# Mutating a nanobody against a bacterial recombinase

A phenylalanine stood out on one helix of the target, a bacterial recombinase or one domain of it, offering an aromatic face among mostly polar neighbours. The starting nanobody was modelled across this helix and the surface beside it.

Target sequence: MMPYEEFEKRSEEIRAENKVLLEGFEKWLLATGLKEKTIKKHVQNVDFYINDYLLYDDCTHAKDGVPLLNGFFNWFFPRKAMWSSKASTKETVASLKKFYKCLAEAGIVGAADYQFLLSEIKHEMPEWLENYSDECRW

Starting nanobody: QVQLQESGGGLVQPGGSLRLSCAASGSSISYATVGWYRQAPGKQREPVAISWSSGFTDYAEPVKGRFTISRDNAQNKVYLQMNSLKPEDTAVYYCWLRRSRPKFVSWGQGTQVTVSS

Co-folded model of the target and the binder:
Amino acid sequence: MMPYEEFEKRSEEIRAENKVLLEGFEKWLLATGLKEKTIKKHVQNVDFYINDYLLYDDCTHAKDGVPLLNGFFNWFFPRKAMWSSKASTKETVASLKKFYKCLAEAGIVGAADYQFLLSEIKHEMPEWLENYSDECRW
Amino acid sequence: QVQLQESGGGLVQPGGSLRLSCAASGSSISYATVGWYRQAPGKQREPVAISWSSGFTDYAEPVKGRFTISRDNAQNKVYLQMNSLKPEDTAVYYCWLRRSRPKFVSWGQGTQVTVSS
């Protein structure tokens, strides 16, 4: 079990690393021709995932976040994001796909990591969206 | 506190087989995503096989058709059957577990697999 002071120090180190990754991601998005408002939205969505979620009660690097989308979309996002909805889920999924593609092109994650990200989304996203289907609840 | 203990690694000739086992304690694997990662010297740790909490399984391309992940929820164990082993499969193999609720990630200490002619 990690002492609180060690947890805080490691979290601060990872936040600094994440800042660099987000700056690189922003530049990568600019090269794709997206508008500034769209780029800011993608960066904000990824920032929430890698900082608020991956550092919630643990110290997980962004590159290790690929197998963790299910916990985010089934548990964390519905409970911790007041703006969560079907629409914002779809938007955040799109942002994470772009982010991990960026990391894969940079060699920070492997081809298998990106493959597994796409597979997780394909097979589990219908369940994630059902979190917001009030019409199916009594 | 979750602990993961790998076993079954060792030295094997090309074309041979090994079965890795991972015993979990401190948490049930029934509602977890479990899997195997590996790290070769000088390379980044990479996923090999994952059994998602949804029941779906994935394999990295270099091991498809040769490796099979399985679970025994009653014994709280995860397995990796590795057939037709190649020198490229030489690595430390890590058992890995993630639960959705609460958010929670555990790694084993790793078991060495060496495939040499």

All structures and binding effects described here were predicted by computer, and none should be taken as a laboratory result. Residues are numbered sequentially along each chain, without an antibody numbering scheme.

The phenylalanine was the target's Phe116, and the nanobody's Pro47, Ile50 and Asp58 lay against it. The nanobody's CDR2 loop followed the same helix to the target's Ser119, Glu120 and His123, while CDR3 reached a second patch around the target's Tyr53, Leu54, Pro67 and Leu68. Each step made one mutation in the best design so far and was judged against that design.

## Step 1: Trp52Asn

Trp52Asn, in CDR2, scored far below the starting design. The tryptophan had rested against the target's Glu120, and with asparagine the complex could not be modelled reliably. A small amide probably could not replace the surface that a broad ring presented to the helix.

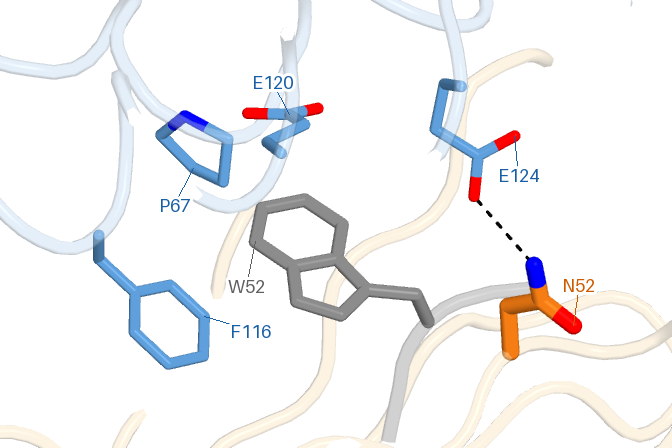
Trp52Asn, with the old side chain in gray, the new one in orange and the target's Pro67, Phe116, Glu120 and Glu124 in blue. The close-ups each come from a single predicted structure, whose polar contacts are dashed; the text follows the consensus of the predictions, so the two can differ.

## Step 2: Phe56Leu

Predicted affinity decreased with Phe56Leu, also in CDR2. The phenylalanine had lain against the target's His123, whereas the variant had no dependable binding position. Leucine kept the hydrophobic character, so the missing feature may have been a flat ring to meet the histidine.

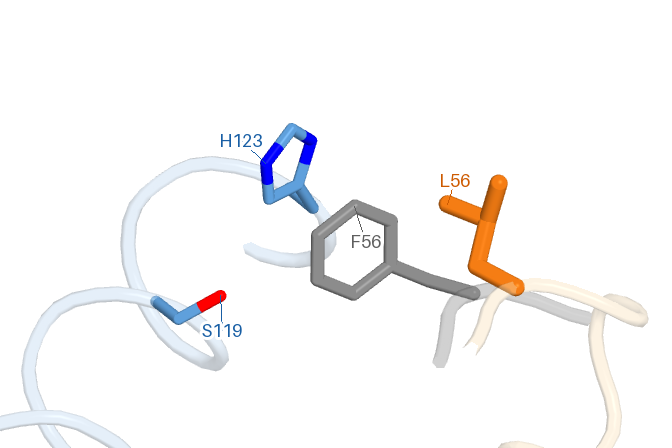
Phe56Leu laid onto the earlier design's pose, near the target's Ser119 and His123.

## Step 3: Trp52Arg

Trp52Arg was predicted to be very harmful. Arginine could in principle have paired with the target's Glu120, which the tryptophan touched, but no trustworthy arrangement of the complex emerged. Together with the asparagine result, this suggested that the position needed ring packing more than a polar or charged partner for the glutamate.

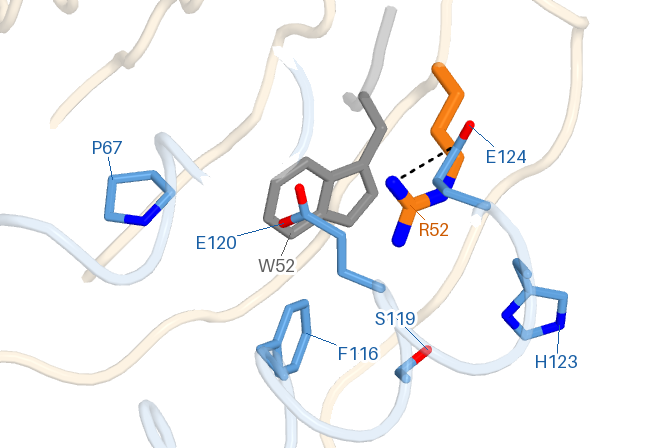
Trp52Arg beside the target's Phe116, Ser119, Glu120, His123 and Glu124.

## Step 4: Val105Tyr

With Val105Tyr in CDR3, predicted affinity decreased sharply. The valine had made a compact hydrophobic contact with the target's Leu68, and the variant's placement was uncertain. The much longer tyrosine may have crowded the target or disturbed its own loop.

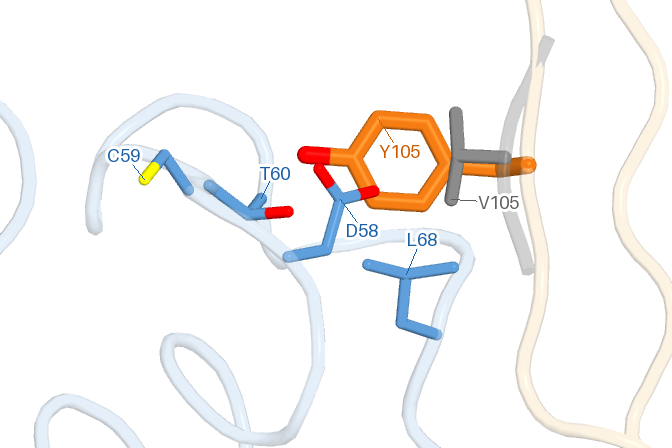
Val105Tyr laid onto the earlier design's pose, near the target's Asp58, Cys59, Thr60 and Leu68.

## Step 5: Ile50Thr

The CDR2 mutation Ile50Thr scored well below the starting design. Isoleucine had pressed against the target's Phe116, and the threonine variant could not be placed with confidence. Threonine is similarly branched, but it is shorter and carries a hydroxyl, which probably made it a poor cover for a nonpolar ring.

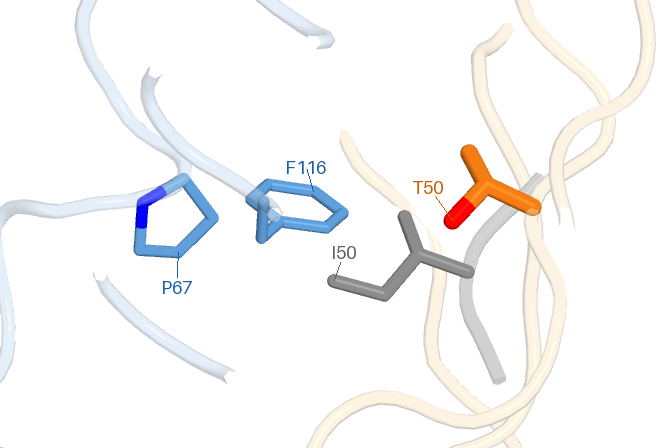
Ile50Thr with the target's Pro67 and Phe116.

## Step 6: Lys103Asp

Lys103Asp, in CDR3, was predicted to be harmful. The lysine had reached the target's Tyr53 and Leu54, but the aspartate variant gave no reliable complex. The mutation both shortened the side chain and reversed its charge, and either could have undone the fit.

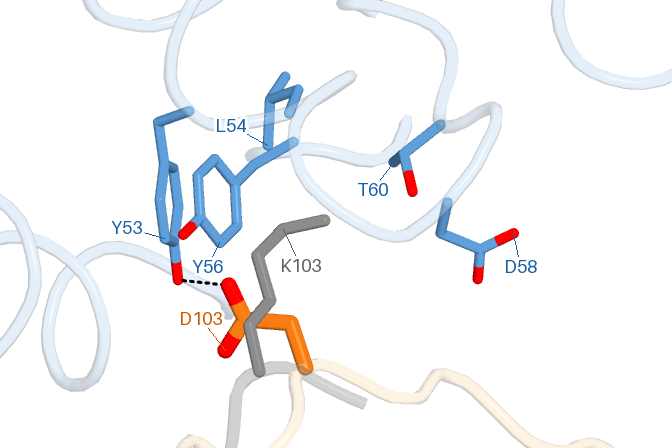
Lys103Asp near the target's Tyr53, Leu54, Tyr56, Asp58 and Thr60.

## Step 7: Asp58Asn

A large decrease in predicted affinity followed Asp58Asn in the nanobody's CDR2. The aspartate had touched the target's Phe116 and hydrogen-bonded to its Ser119, while the variant's position was left in doubt. Asparagine is almost the same size and can also form hydrogen bonds, so the contacts did not explain so large a loss.

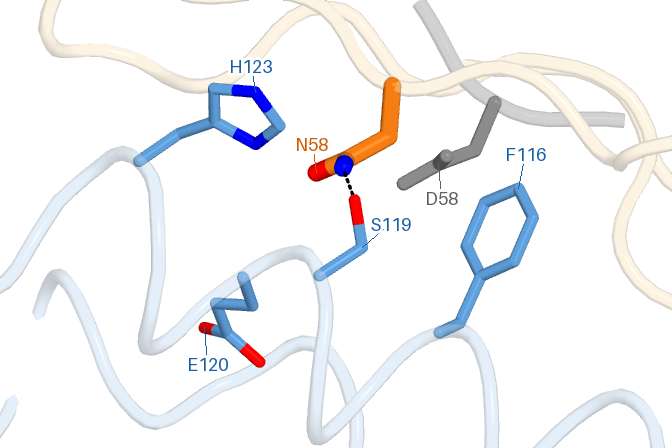
The nanobody's Asp58Asn beside the target's Phe116, Ser119, Glu120 and His123.

## Step 8: Ser100Gly

Ser100Gly scored below the starting design. This CDR3 serine had formed a hydrogen bond with the target's Asn70, and without it no binding position was well supported. Glycine removed the hydroxyl and allowed more backbone motion, and either effect might have been responsible.

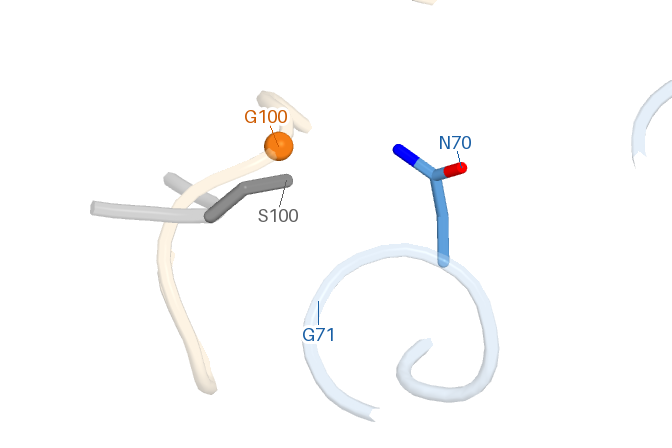
Ser100Gly with the target's Asn70 and Gly71.

## Step 9: Lys103Tyr

Predicted affinity also decreased for Lys103Tyr. A ring might have suited the target's Tyr53 and Leu54, where the lysine lay, yet the complex could not be predicted with assurance. Since both an acid and an aromatic had lost ground here, lysine's flexible reach and positive tip seemed to matter.

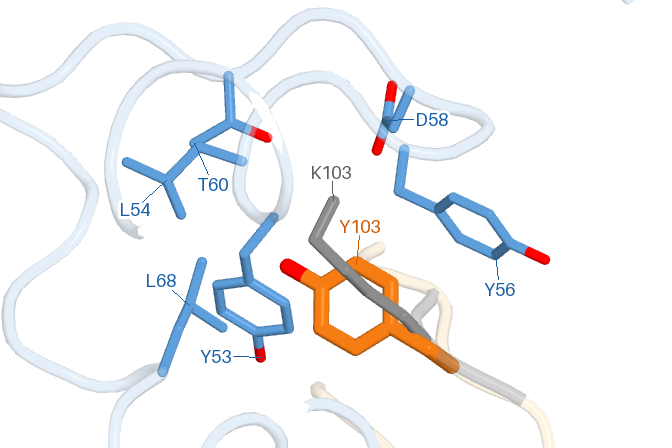
Lys103Tyr laid onto the earlier design's pose, near the target's Tyr53, Leu54, Tyr56, Asp58 and Leu68.

## Step 10: Ser53Thr

Ser53Thr, in CDR2, was predicted to be harmful. The serine had only grazed the target's Asn70, and the variant yielded no dependable complex. So faint a contact did not account for the result, although the extra methyl group may have strained the loop. The starting sequence remained the best design so far.

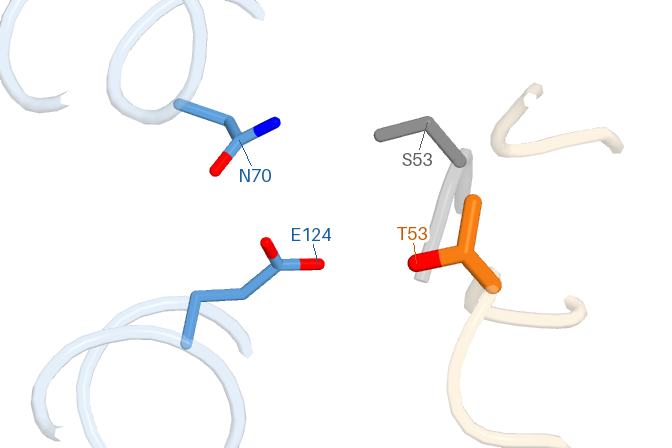
Ser53Thr with the target's Asn70 and Glu124.

## Step 11: Arg99Gly

Arg99Gly, in CDR3, scored above the starting design and was carried forward. Neither the arginine nor the glycine kept a consistent contact with the target. Elsewhere, the nanobody's Trp52 gained contact with the target's His123, and the nanobody's Val105 lost contact with the target's Leu68. The benefit was probably indirect, perhaps because glycine let the loop settle differently.

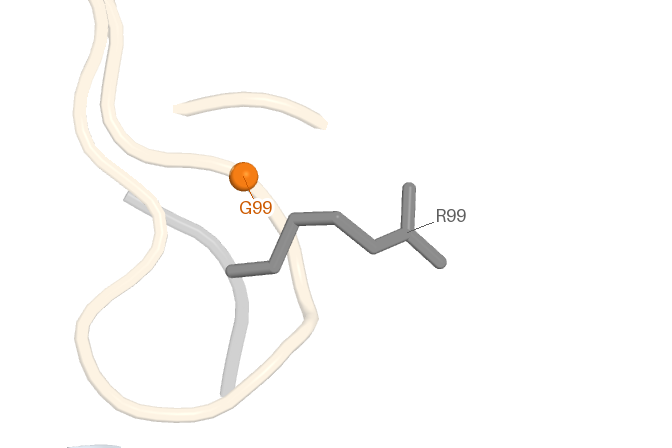
Arg99Gly, with no target residue close enough to be drawn.

## Step 12: Phe56Ile

Phe56Ile decreased predicted affinity relative to the best design so far, which now contained Gly99. Isoleucine still touched the target's His123, as phenylalanine had, and the nanobody's Lys103 picked up a contact with the target's Leu68. Keeping the histidine contact was therefore not enough. As with leucine, a branched aliphatic group appeared to be a poorer partner than a ring.

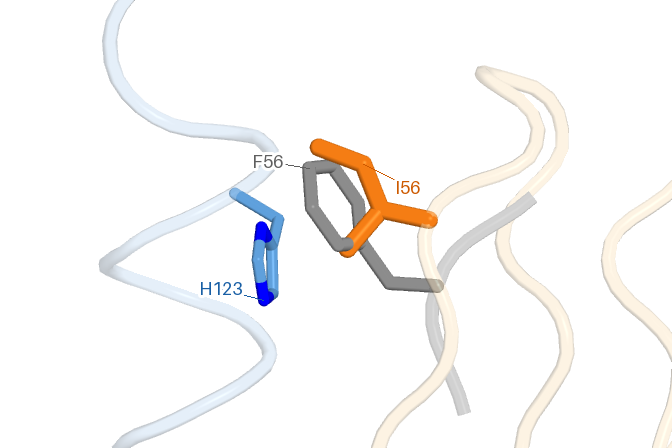
Phe56Ile against the target's His123.

## Step 13: Trp52Phe

Predicted affinity increased with Trp52Phe, which joined Gly99 in the best design so far. In the Gly99 design, the tryptophan had touched the target's Ser119, Glu120 and His123. Phenylalanine kept these and also reached the target's Phe116 and Glu124. In addition, the nanobody's Asp58 settled against the target's Ser119, and the nanobody's Pro102 against the target's Gly71. Unlike asparagine and arginine, phenylalanine preserved an aromatic face, and its smaller ring may have seated more closely along the helix.

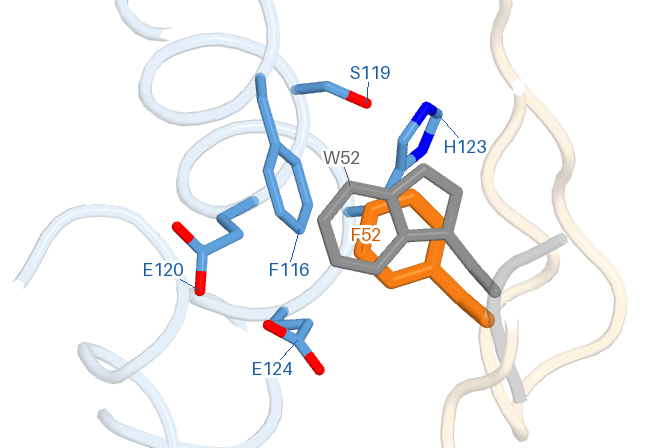
Trp52Phe among the target's Phe116, Ser119, Glu120, His123 and Glu124.

## Step 14: Trp96Phe

Trp96Phe, in CDR3, scored far below the best design so far. The tryptophan had spanned the target's Pro67 and Phe116, whereas phenylalanine lost the proline and only brushed Phe116. The nanobody's Val105 regained the target's Leu68, but its Pro102 left the target's Gly71. The exchange that had helped at position 52 seemed to leave a gap here, where the full width of tryptophan bridged separate parts of the target.

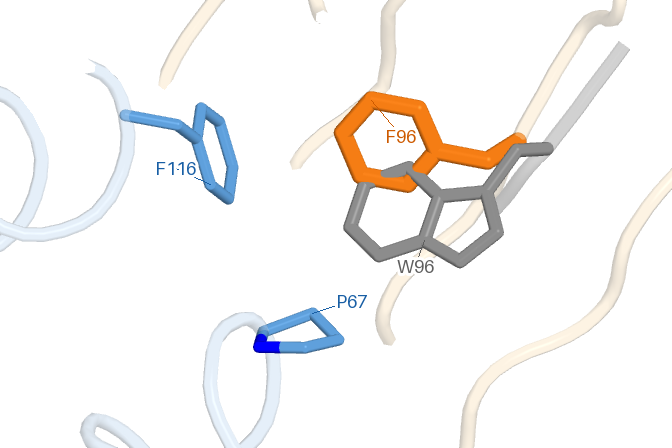
Trp96Phe with the target's Pro67 and Phe116.

## Step 15: Lys103Asp

Lys103Asp, now in the design carrying Gly99 and Phe52, was predicted to be very harmful. Here the lysine had lain against the target's Tyr53 and Leu54 and hydrogen-bonded to the backbone of the target's Tyr53, Leu54, Tyr56 and Asp58. Aspartate lost all of this and merely skimmed the target's Gly71.

The nanobody's Phe52 and Trp96 also came away from the target's Phe116. New hydrogen bonds, from the nanobody's Gln44 to the backbone of the target's Ile108 and from the nanobody's Asp58 to the target's Gln115, did not compensate. Lysine's ammonium group probably suited a cluster of backbone carbonyl oxygens, which would repel aspartate and be poorly served by tyrosine.

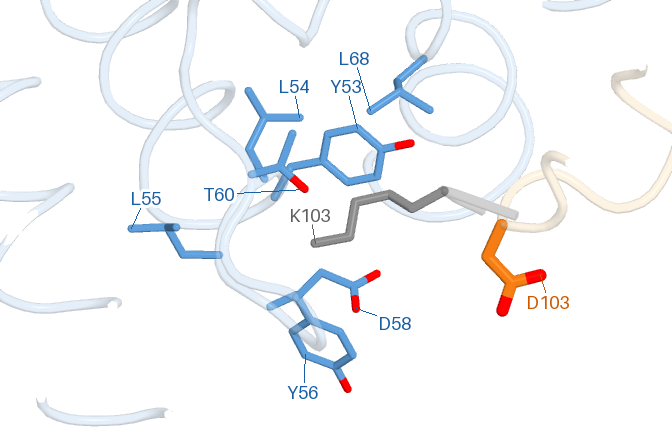
Lys103Asp near the target's Tyr53, Leu54, Leu55, Tyr56, Asp58 and Leu68.

## Step 16: Asp58Trp

The nanobody mutation Asp58Trp scored far above the best design so far and was kept alongside Gly99 and Phe52. Aspartate had touched and hydrogen-bonded to the target's Ser119. Tryptophan gave up that bond but spread across the target's Ala112, Gln115, Phe116 and Ser119, while the nanobody's Phe52 withdrew from the target's Ser119 and His123.

Covering successive turns of the helix with a large ring apparently outweighed these losses. The result also showed that a negative charge was not required here. Asparagine, tried earlier, would have offered no such added surface in exchange for the aspartate.

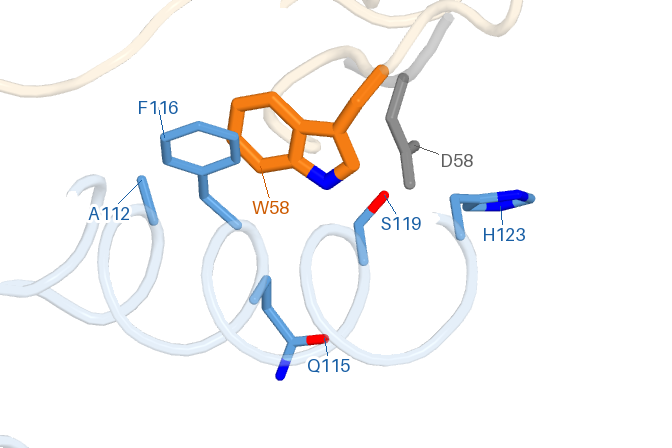
The nanobody's Asp58Trp with the target's Ala112, Gln115, Phe116, Ser119 and His123.

## Step 17: Phe56Trp

Phe56Trp decreased predicted affinity. The larger ring touched the target's His123, just as phenylalanine had, and found no new partner. Meanwhile the nanobody's Pro47 and Trp96 lost the target's Phe116, and its Phe52 lost the target's Glu120. The extra bulk may have nudged the nanobody away from the helix, so aromatic character alone did not seem sufficient.

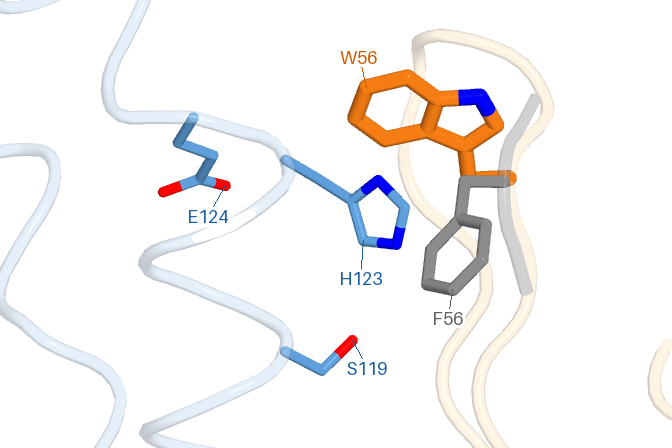
Phe56Trp near the target's Ser119, His123 and Glu124.

## Step 18: Phe56His

Phe56His was predicted to be harmless, scoring about level with the best design so far, and phenylalanine was retained. Histidine preserved the contact with the target's His123. Set beside the losses with leucine, isoleucine and tryptophan, this suggested that a single flat ring mattered more here than hydrophobicity.

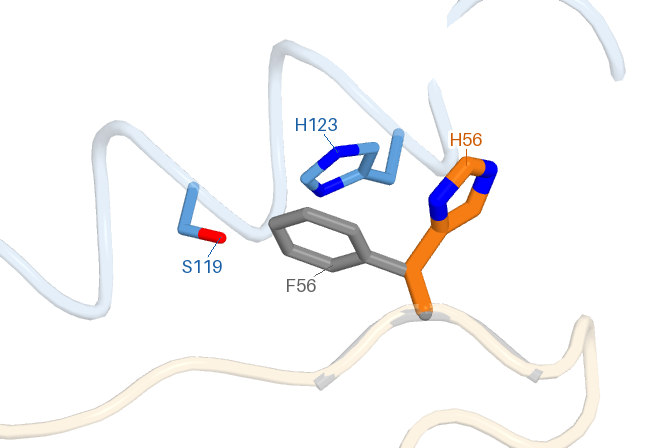
Phe56His near the target's Ser119 and His123.

## The resulting design

The best design overall combined Arg99Gly, Trp52Phe and Asp58Trp. It scored far above the starting nanobody, and its interface was predicted with confidence.

Final nanobody: QVQLQESGGGLVQPGGSLRLSCAASGSSISYATVGWYRQAPGKQREPVAISFSSGFTWYAEPVKGRFTISRDNAQNKVYLQMNSLKPEDTAVYYCWLRGSRPKFVSWGQGTQVTVSS

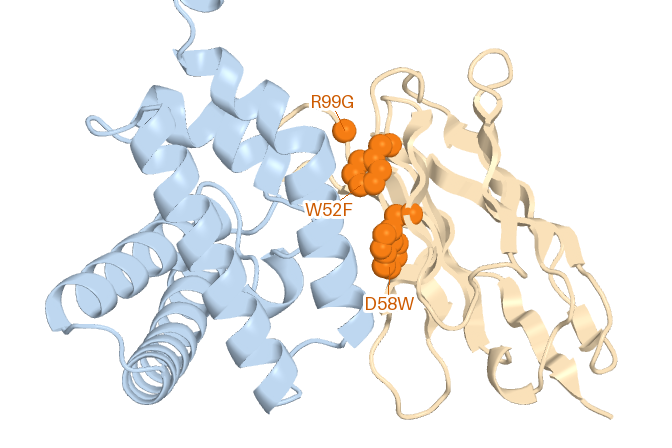
The whole final complex, with the target in pale blue, the nanobody in pale orange and the side chains that differ from the start as orange spheres.

## What the predictions favored against this target

The predictions favored a nonpolar, largely aromatic cover for the target's Phe116, supplied by the nanobody's Pro47, Ile50, Phe52, Trp58 and Trp96. Ring size had to match the position. Tryptophan was preferred at 58, where it lay along the helix, and at 96, where it also reached the target's Pro67. Phenylalanine was preferred at 52, beside the target's Glu120 and Glu124, and either phenylalanine or histidine suited 56, against the target's His123.

At the second patch, the predictions favored lysine at the nanobody's position 103, hydrogen-bonded to the target's backbone around Tyr53 to Asp58. Glycine was preferred to arginine at 99, apparently for its effect on the loop. In the final model, the nanobody's Arg98 formed salt bridges with the target's Glu120 and Glu124 and bonded to the backbone of its Pro67. The nanobody's Gln44 bonded to the backbone of the target's Gly107, and its Pro102 lay against the target's Gly71 and Trp75. None of these nanobody residues, Arg98, Gln44 or Pro102, was mutated, so their individual contributions remained untested.

The predictions disfavored polar replacements at the nanobody's positions 50 and 52, a smaller ring at 96, aliphatic or oversized side chains at 56, aspartate or tyrosine at 103, and tyrosine at 105. Even the modest mutations Ser53Thr, Asp58Asn and Ser100Gly lowered predicted affinity in the starting design, so a conservative substitution was not necessarily a safe one.